Nanobody variants against the MPN domain of Rxyl_1530

The target is the MPN domain of UPF0758 protein Rxyl_1530 from Rubrobacter xylanophilus: VISSPADVDGLLRGRIANLDREHFVVVLLNTKNEVIEAPTISVGTLSSSLVHPREVFKPAIRASAASVVLAHNHPSGRVEPSREDREVTGRVAEAGGIIGIEVLDHVIVGEGYFSMKEHGML

The starting nanobody, numbered sequentially along its chain: QVQLVETGGGLVQPGGSLRLSCTASGFTYDPYYDNWVRQAPGKGLEWLSGIDSDGSRIYYADSVKGRFTISRDNAKNTLYLQMNSLQPDDTAVYFCARHILKSYRDYRQYWGQGTQVTVSS

Co-folded model of the target and the binder:
């Protein structure tokens, strides 16, 4: 069950925290906030062309997800969001509002974690 | 009744410094996350810096890293933003914001009224 940013960090830390390239993951949640699956959407520098709403929501729609959480790492281990991170998050969240699949958070995992929801970015 | 009140804004010359304060009252002891955010004239909100309630994690946007320092004094329930090397494009209304997130289904967000910072010769 995913109820907080710490749960997302615990889910993904071992998988992506220490990778040498950016891995963008979408965590697919059912109506009980249980994880359906957590596919990797892209590998490489985060950008709107690599992390397009259609690529995020395609697996979410197929899985009948009620909501999603976005996550990625920075190769440096730093967890502060870049401008691109914030712009991509906003675009995906806006699309999610139209489609009816809420974006609950975007969590950056590395040396600790940063939750955009905790910091009022969502 | 909870409240956040920013003070310390004003007019400063380019290259100058200001320290902003944000005093919190009426909050419980729940863990919280405090942030500074600004809004330049005609622009959207820009996140600047954040700090956990115990001060253990501190975060900065790239645009202000090295020039701005966030800190807090929990005995005074006060959040600070030390701003050095100010330039005209730092002109904005500066807000403090507090977020209490117990879960994705149980959270609160609070904002102060903002304080104006103007950098002009």
């Amino acid at each position: 069950v995913i109820s907080s940013p710490a749960d997302v960090d615990g889910l993904l830390r071992g998988r992506i925290a220490n990778l040498d390239r950016e891995h963008f993951v979408v965590v697919l949640l059912n109506t009980k906030n249980e994880v359906i699956e957590a596919p990797t959407i892209s590998v490489g520098t985060l950008s709107s062309s690599l992390v397009h709403p259609r690529e995020v929501f395609k697996p979410a729609i197929r899985a009948s997800a009620a909501s999603v959480v976005l996550a990625h790492n920075h190769p440096s281990g730093r967890v502060e969001p870049s401008r691109e991170d914030r712009e991509v998050t906003g675009r995906v969240a806006e699309a999610g509002g139209i489609i009816g699949i809420e974006v609950l958070d975007h969590v950056i995992v590395g040396e600790g974690y940063f939750s955009m929801k905790e910091h009022g970015m969502l | 009744q909870v409240q956040l009140v920013e003070t310390g804004g004003g007019l400063v010359q380019p290259g100058g410094s200001l320290r902003l304060s944000c005093t919190a009252s009426g909050f419980t002891y729940d863990p919280y996350y405090d942030n500074w955010v600004r809004q330049a004239p005609g622009k959207g909100l820009e996140w600047l810096s954040g700090i956990d309630s115990d001060g253990s994690r501190i975060y900065y946007a790239d645009s202000v890293k090295g020039r701005f320092t966030i800190s807090r004094d929990n005995a005074k329930n006060t959040l600070y933003l030390q701003m050095n090397s100010l330039q005209p494009d730092d002109t904005a209304v500066y807000f403090c914001a507090r977020h209490i997130l117990k879960s994705y289904r149980d959270y609160r967000q609070y904002w102060g009224q903002g304080t104006q910072v103007t950098v002009s010769s």

All structures and outcomes here are computed predictions, not measurements, and real binding may differ.

Round 1. The starting nanobody is the first incumbent, the design to beat. Its G50, in CDR2, only grazes target H119. What does G50L do?

Result: Predicted binding is weaker, and the binder has no reliable placement on the target. There may be too little room for leucine here.

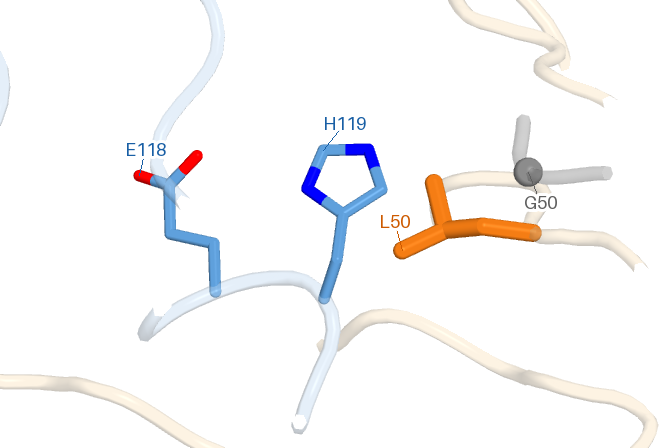
G50L beside target E118 and H119, with the old residue gray, the new one orange and the target's residues blue. The close-ups each come from a single predicted structure, whose polar contacts are dashed; a bond that most other predictions lack is treated as absent in the text.

Round 2. Binder Y104, in CDR3, lies against target I2, S3, S4, P5, L104, D105 and K117, hydrogen bonding to D105 and, backbone to backbone, to S3. How does Y104T fare?

Result: The mutation is predicted to destabilize the complex greatly, leaving no dependable pose. Threonine is probably too small to cover this broad patch.

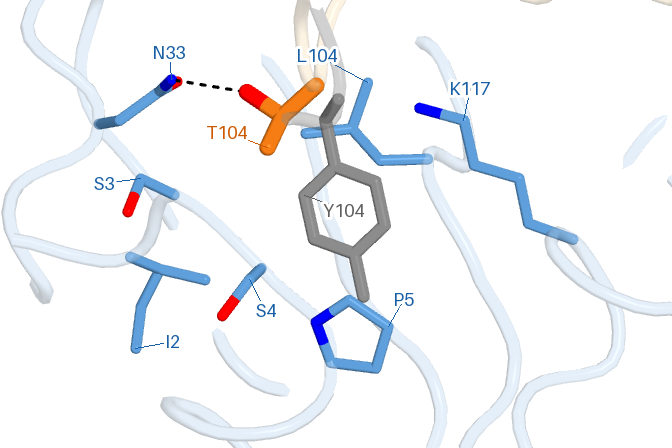
Y104T among target I2, S3, S4, P5, L104 and K117.

Round 3. Binder L101, in CDR3, rests on target helix residues K117 and E118. What follows from L101I?

Result: Predicted binding hardly changes, so leucine stays. Isoleucine keeps both contacts and adds target P5, suggesting that either isomer fits.

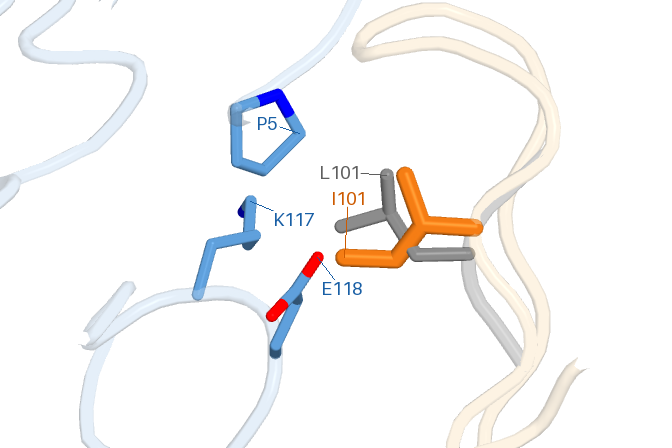
L101I with target P5, K117 and E118.

Round 4. In CDR2, binder R57 brushes target Y113. Binder Y59 contacts target V79, E80, F114 and H119 and hydrogen bonds to the Y113 backbone. What about R57L/Y59K?

Result: The modelled interaction gets weaker. L57 reaches target F114, but K59 merely skims target M121, and binder Y107 loses its hydrogen bond to target K117. Losing the ring at 59 is a plausible cause, though neither mutation is tested alone.

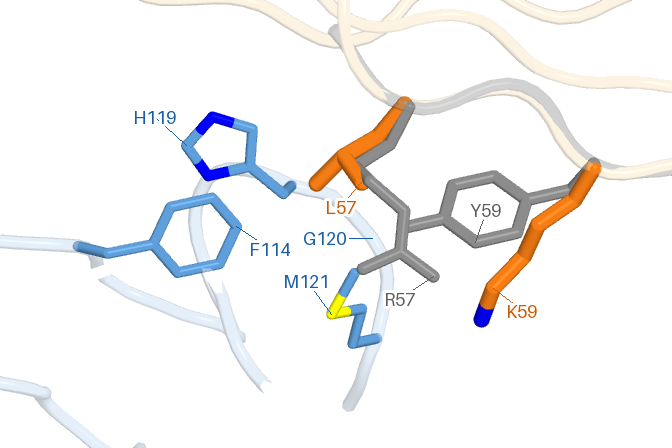
R57L/Y59K near target F114, H119 and M121, with the old binder overlaid on the new pose.

Round 5. Y104H puts a smaller, more polar ring where the binder's tyrosine meets target I2 through P5, L104, D105 and K117. What happens?

Result: Predicted binding is much weaker, with no trustworthy pose. In this incumbent, histidine may offer too little surface to anchor CDR3.

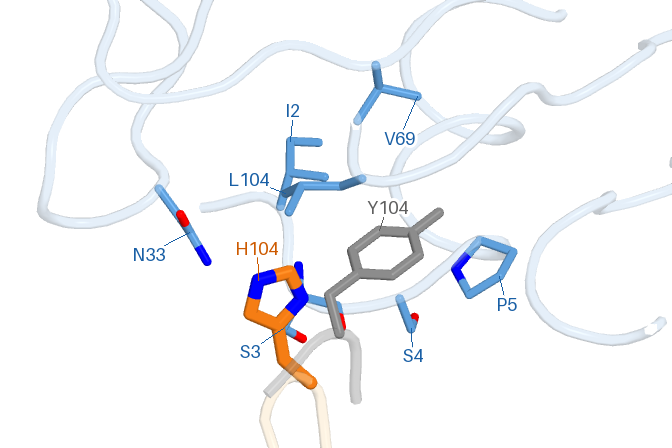
Y104H overlaid on the earlier pose, near target I2 through P5 and L104.

Round 6. Binder Y33, in CDR1, touches and hydrogen bonds to target E118, while binder R57 grazes target Y113. How does Y33R/R57F compare?

Result: The modelled interaction is about as strong, and the incumbent stays. R33 meets target H119, and F57 meets target V79, E80 and F114. Binder Y59 trades target V79 and its Y113 bond for P81 and M121, and binder W47 loses target F114. Gains and losses may cancel.

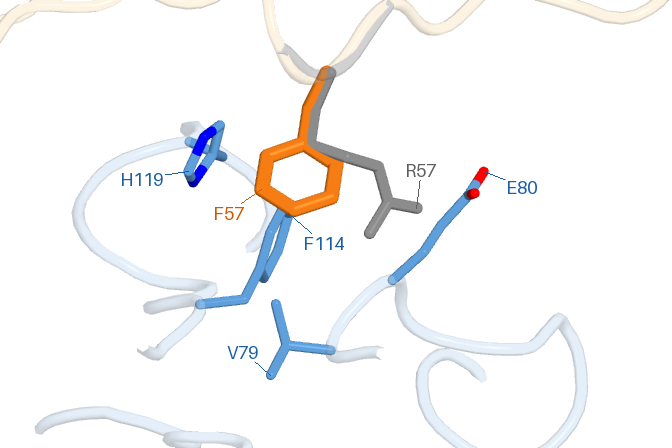
R57F with target V79, E80, F114 and H119, the old binder overlaid on the new pose.

Round 7. Y104N replaces the binder ring spanning target P5, L104 and their neighbors with a short amide. What is the effect?

Result: The modelled interaction gets far weaker, and the pose is uncertain. Asparagine can hydrogen bond but presumably cannot replace the ring's packing.

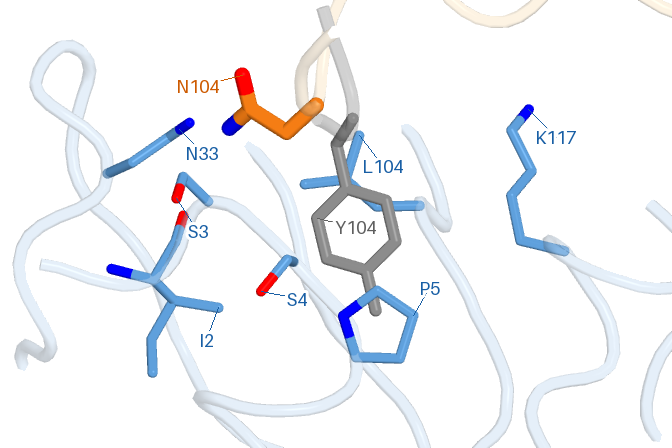
Y104N overlaid on the earlier pose, near target I2 through P5, L104 and K117.

Round 8. Y59F/Y104N removes the hydroxyl from binder Y59, which bonds to target Y113, and the ring lying against target P5 and L104. How does the pair do?

Result: It is predicted to destabilize the complex severely, and no contacts can be trusted. Y104N alone does likewise, so this says little about Y59F.

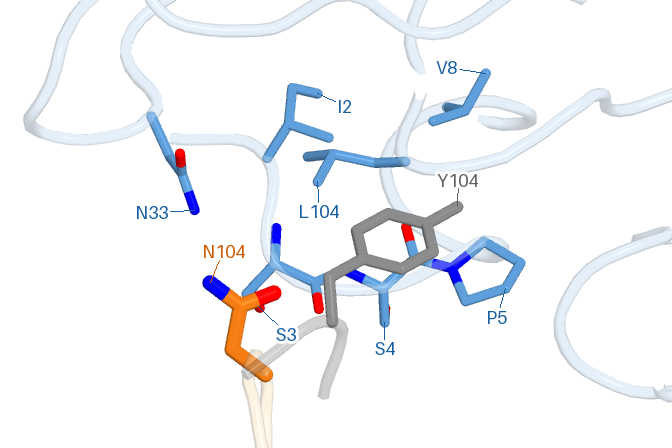
Y104N overlaid on the earlier pose, near target I2 through P5, V8 and L104.

Round 9. Y104S keeps a hydroxyl, on a much shorter side chain, at the binder position that bonds to target S3 and D105. What is expected?

Result: Predicted binding is far weaker, without a reliable pose. A hydroxyl evidently does not substitute for the ring's reach and bulk.

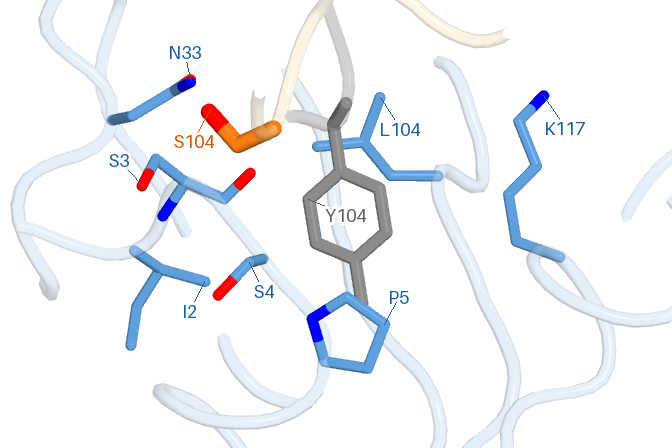
Y104S overlaid on the earlier pose, near target I2 through P5, L104 and K117.

Round 10. Binder I58, in CDR2, makes only glancing contact with target E80. What does I58V do?

Result: Predicted binding is essentially unchanged, and isoleucine stays. Valine grazes E80 too, so the missing carbon probably contributes little.

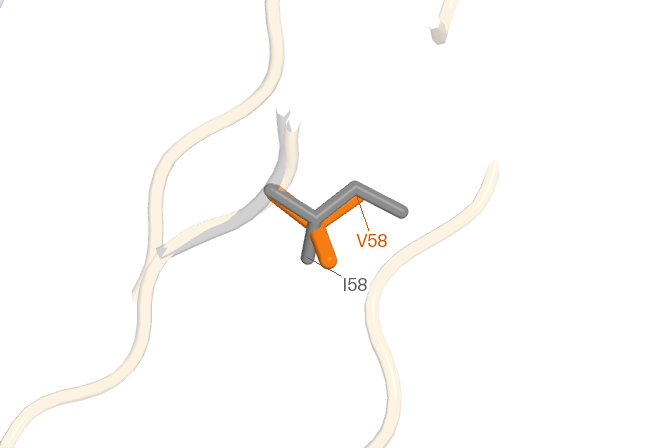
I58V, the old binder overlaid on the new pose, with no target residue near enough to draw.

Round 11. I58R puts a positive charge at that same binder position, just within reach of target E80. What follows?

Result: The modelled interaction holds level, so the mutation is not kept. R58 still only brushes E80. Binder K65 gains a salt bridge to target E80, perhaps too exposed to water to add much.

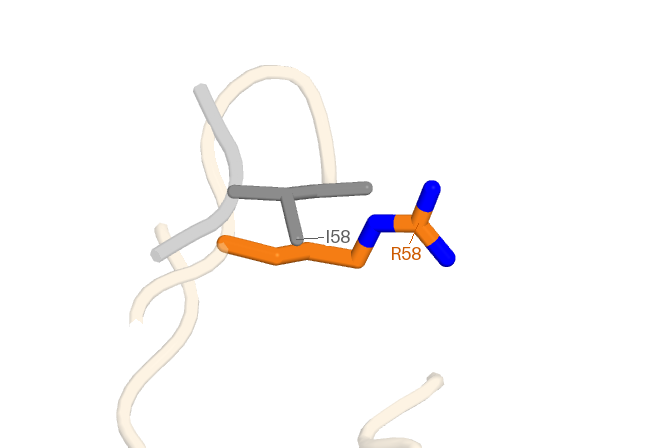
I58R, with no target residue near enough to draw.

Round 12. Binder L101 sits against target K117 and E118. How does L101Y fare?

Result: The mutation is predicted to destabilize the complex, and the binder's placement becomes uncertain. A site accepting leucine and isoleucine may be too tight for tyrosine.

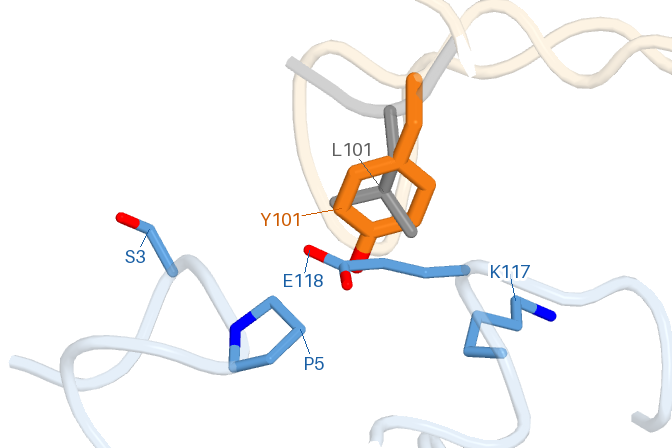
L101Y with target S3, P5, K117 and E118.

Round 13. Binder Y104 covers its patch and bonds to target S3 and D105, while neighboring R105 forms a salt bridge with target E102. What about Y104F/R105I?

Result: Predicted binding is about the same, and the incumbent stands. F104 keeps target S3, S4, P5, L104 and D105 but loses I2, K117 and both hydrogen bonds. I105 has no lasting contact, and binder Y107 loses its bond to target K117. Ring packing seems to matter more than these polar links.

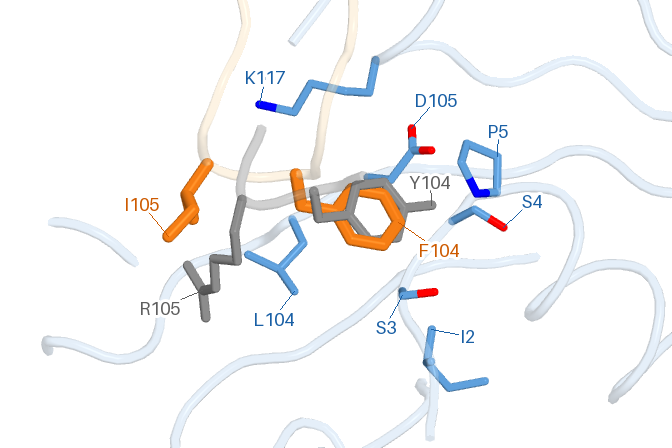
Y104F/R105I with target I2 through P5, L104, D105 and K117.

Round 14. Binder H99, in CDR3, lies against target E118 and G120. What does H99V do?

Result: The modelled interaction gets much stronger, and this variant becomes the incumbent. V99 touches only target E118, so the contacts do not explain the gain. A compact, branched side chain might seat CDR3 better.

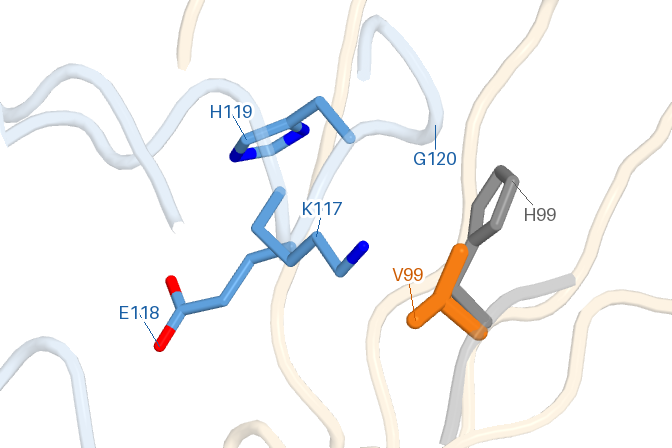
H99V with target K117, E118, H119 and G120.

Round 15. With V99 in place, binder Y33 still bonds to target E118, and binder Y104 still covers the patch around target P5 and D105. How does Y33N/Y104H compare?

Result: Predicted binding barely moves, and neither mutation is kept. N33 contacts target E118 and H119. H104 retains both hydrogen bonds and all of tyrosine's contacts except target I2. Binder V99 gains target H119, and binder R105 touches target L104 and bonds to S67. The contrast with round 5 suggests that histidine suffices when supported elsewhere, whether by binder V99, N33 or both.

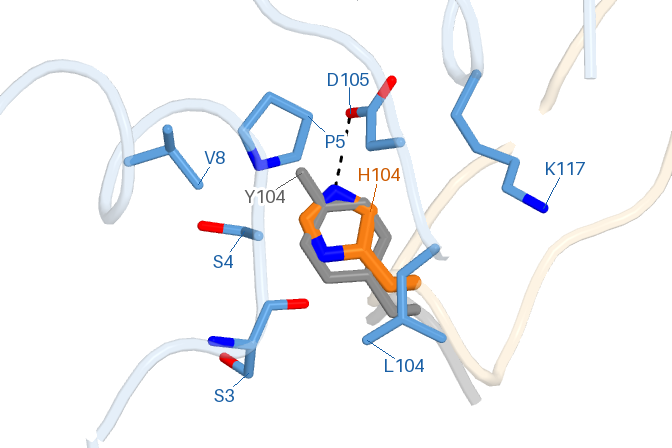
Y104H with target S3, S4, P5, L104, D105 and K117.

Round 16. Y33V puts a small nonpolar side chain where the binder's tyrosine touches and bonds to target E118. What happens?

Result: The mutation is predicted to stabilize the complex and joins H99V in the incumbent. V33 contacts target E118 and H119. Binder W47 also reaches H119, although binder N35 loses a hydrogen bond to it. A smaller residue may let the target helix nestle closer.

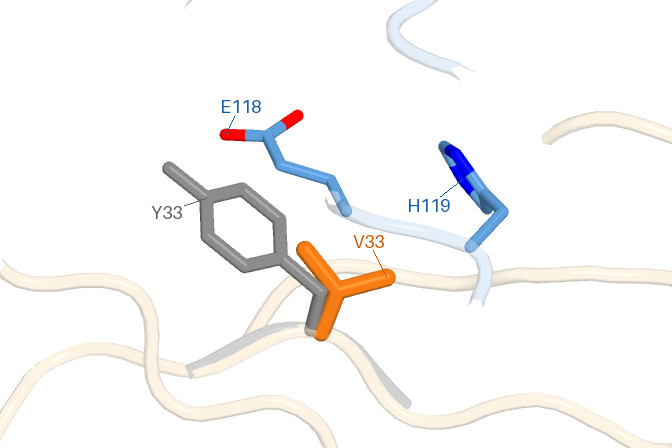
Y33V with target E118 and H119.

Round 17. Binder P31, in CDR1, has no lasting target contact. Binder Y59 lies on target V79, E80, F114 and H119 and bonds to the Y113 backbone. What does P31N/Y59F do?

Result: Predicted binding is stronger, and both mutations enter the incumbent. N31 likewise makes no steady contact. F59 keeps the packing without the hydrogen bond, and binder Y107 gains a bond to the backbone of target K117. The hydroxyl appears dispensable, but either mutation could account for the gain.

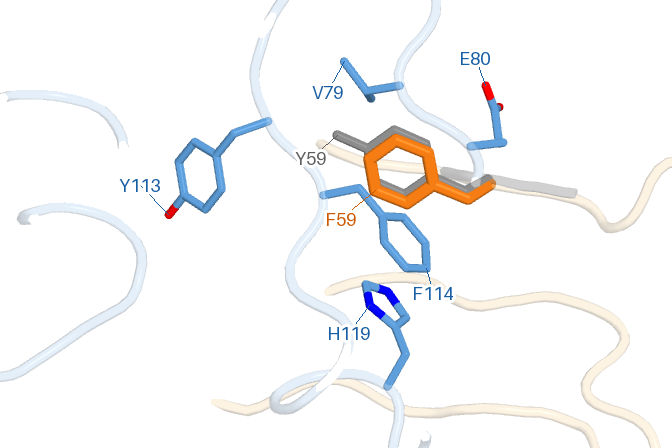
Y59F with target V79, E80, Y113, F114 and H119.

Round 18. Binder R105 now hydrogen bonds to the backbone of target T31. How does R105N fare?

Result: The modelled interaction is much the same, so arginine stays. N105 only skims target N33, suggesting that the lost bond is worth little.

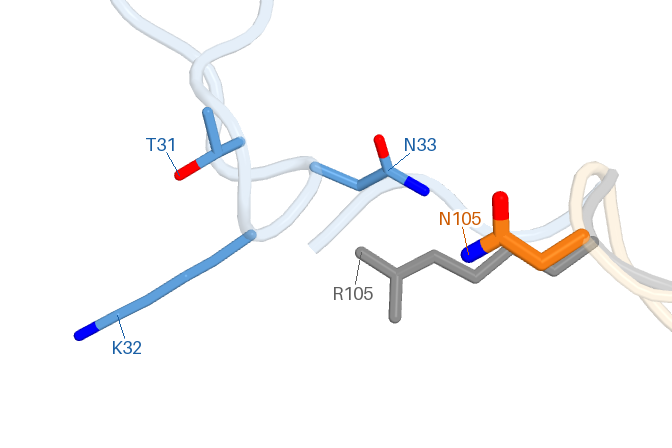
R105N with target T31, K32 and N33.

The best design overall is P31N/Y33V/Y59F/H99V, with far stronger predicted binding than the start: QVQLVETGGGLVQPGGSLRLSCTASGFTYDNYVDNWVRQAPGKGLEWLSGIDSDGSRIFYADSVKGRFTISRDNAKNTLYLQMNSLQPDDTAVYFCARVILKSYRDYRQYWGQGTQVTVSS

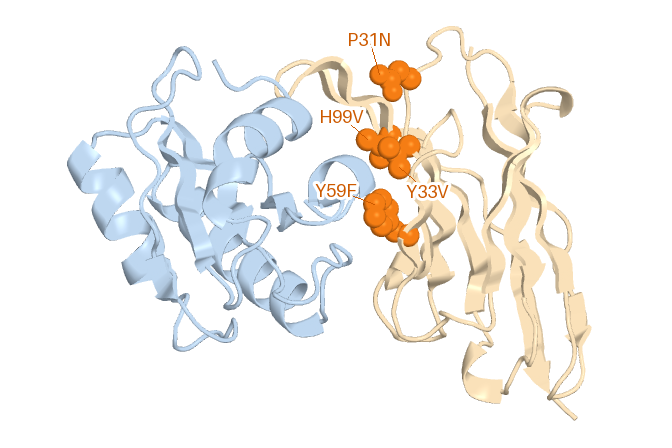
The final complex, with the target pale blue, the binder pale orange and the side chains that differ from the start as orange spheres.

Against this target, the predictions favor two aromatic anchors on the binder. Position 104 covers target I2 through P5, L104 and D105. Tyrosine suits it, while phenylalanine and histidine hold level in particular combinations. Position 59 covers target V79, E80, F114 and H119, and seems to need a ring but no hydroxyl.

Around target K117 to H119, the predictions favor modest nonpolar side chains: valine at binder 99 above all, valine at 33, and leucine or isoleucine at 101. Binder N35, W47 and Y107 support this region, and binder R57 forms a salt bridge with target E118 in the final model. Binder positions 58 and 105 appear tolerant.

The predictions disfavor small polar residues at binder 104, leucine in place of G50, tyrosine at 101 and the R57L/Y59K pair. Overall, they appear to reward well-fitted packing more than added hydrogen bonds or salt bridges.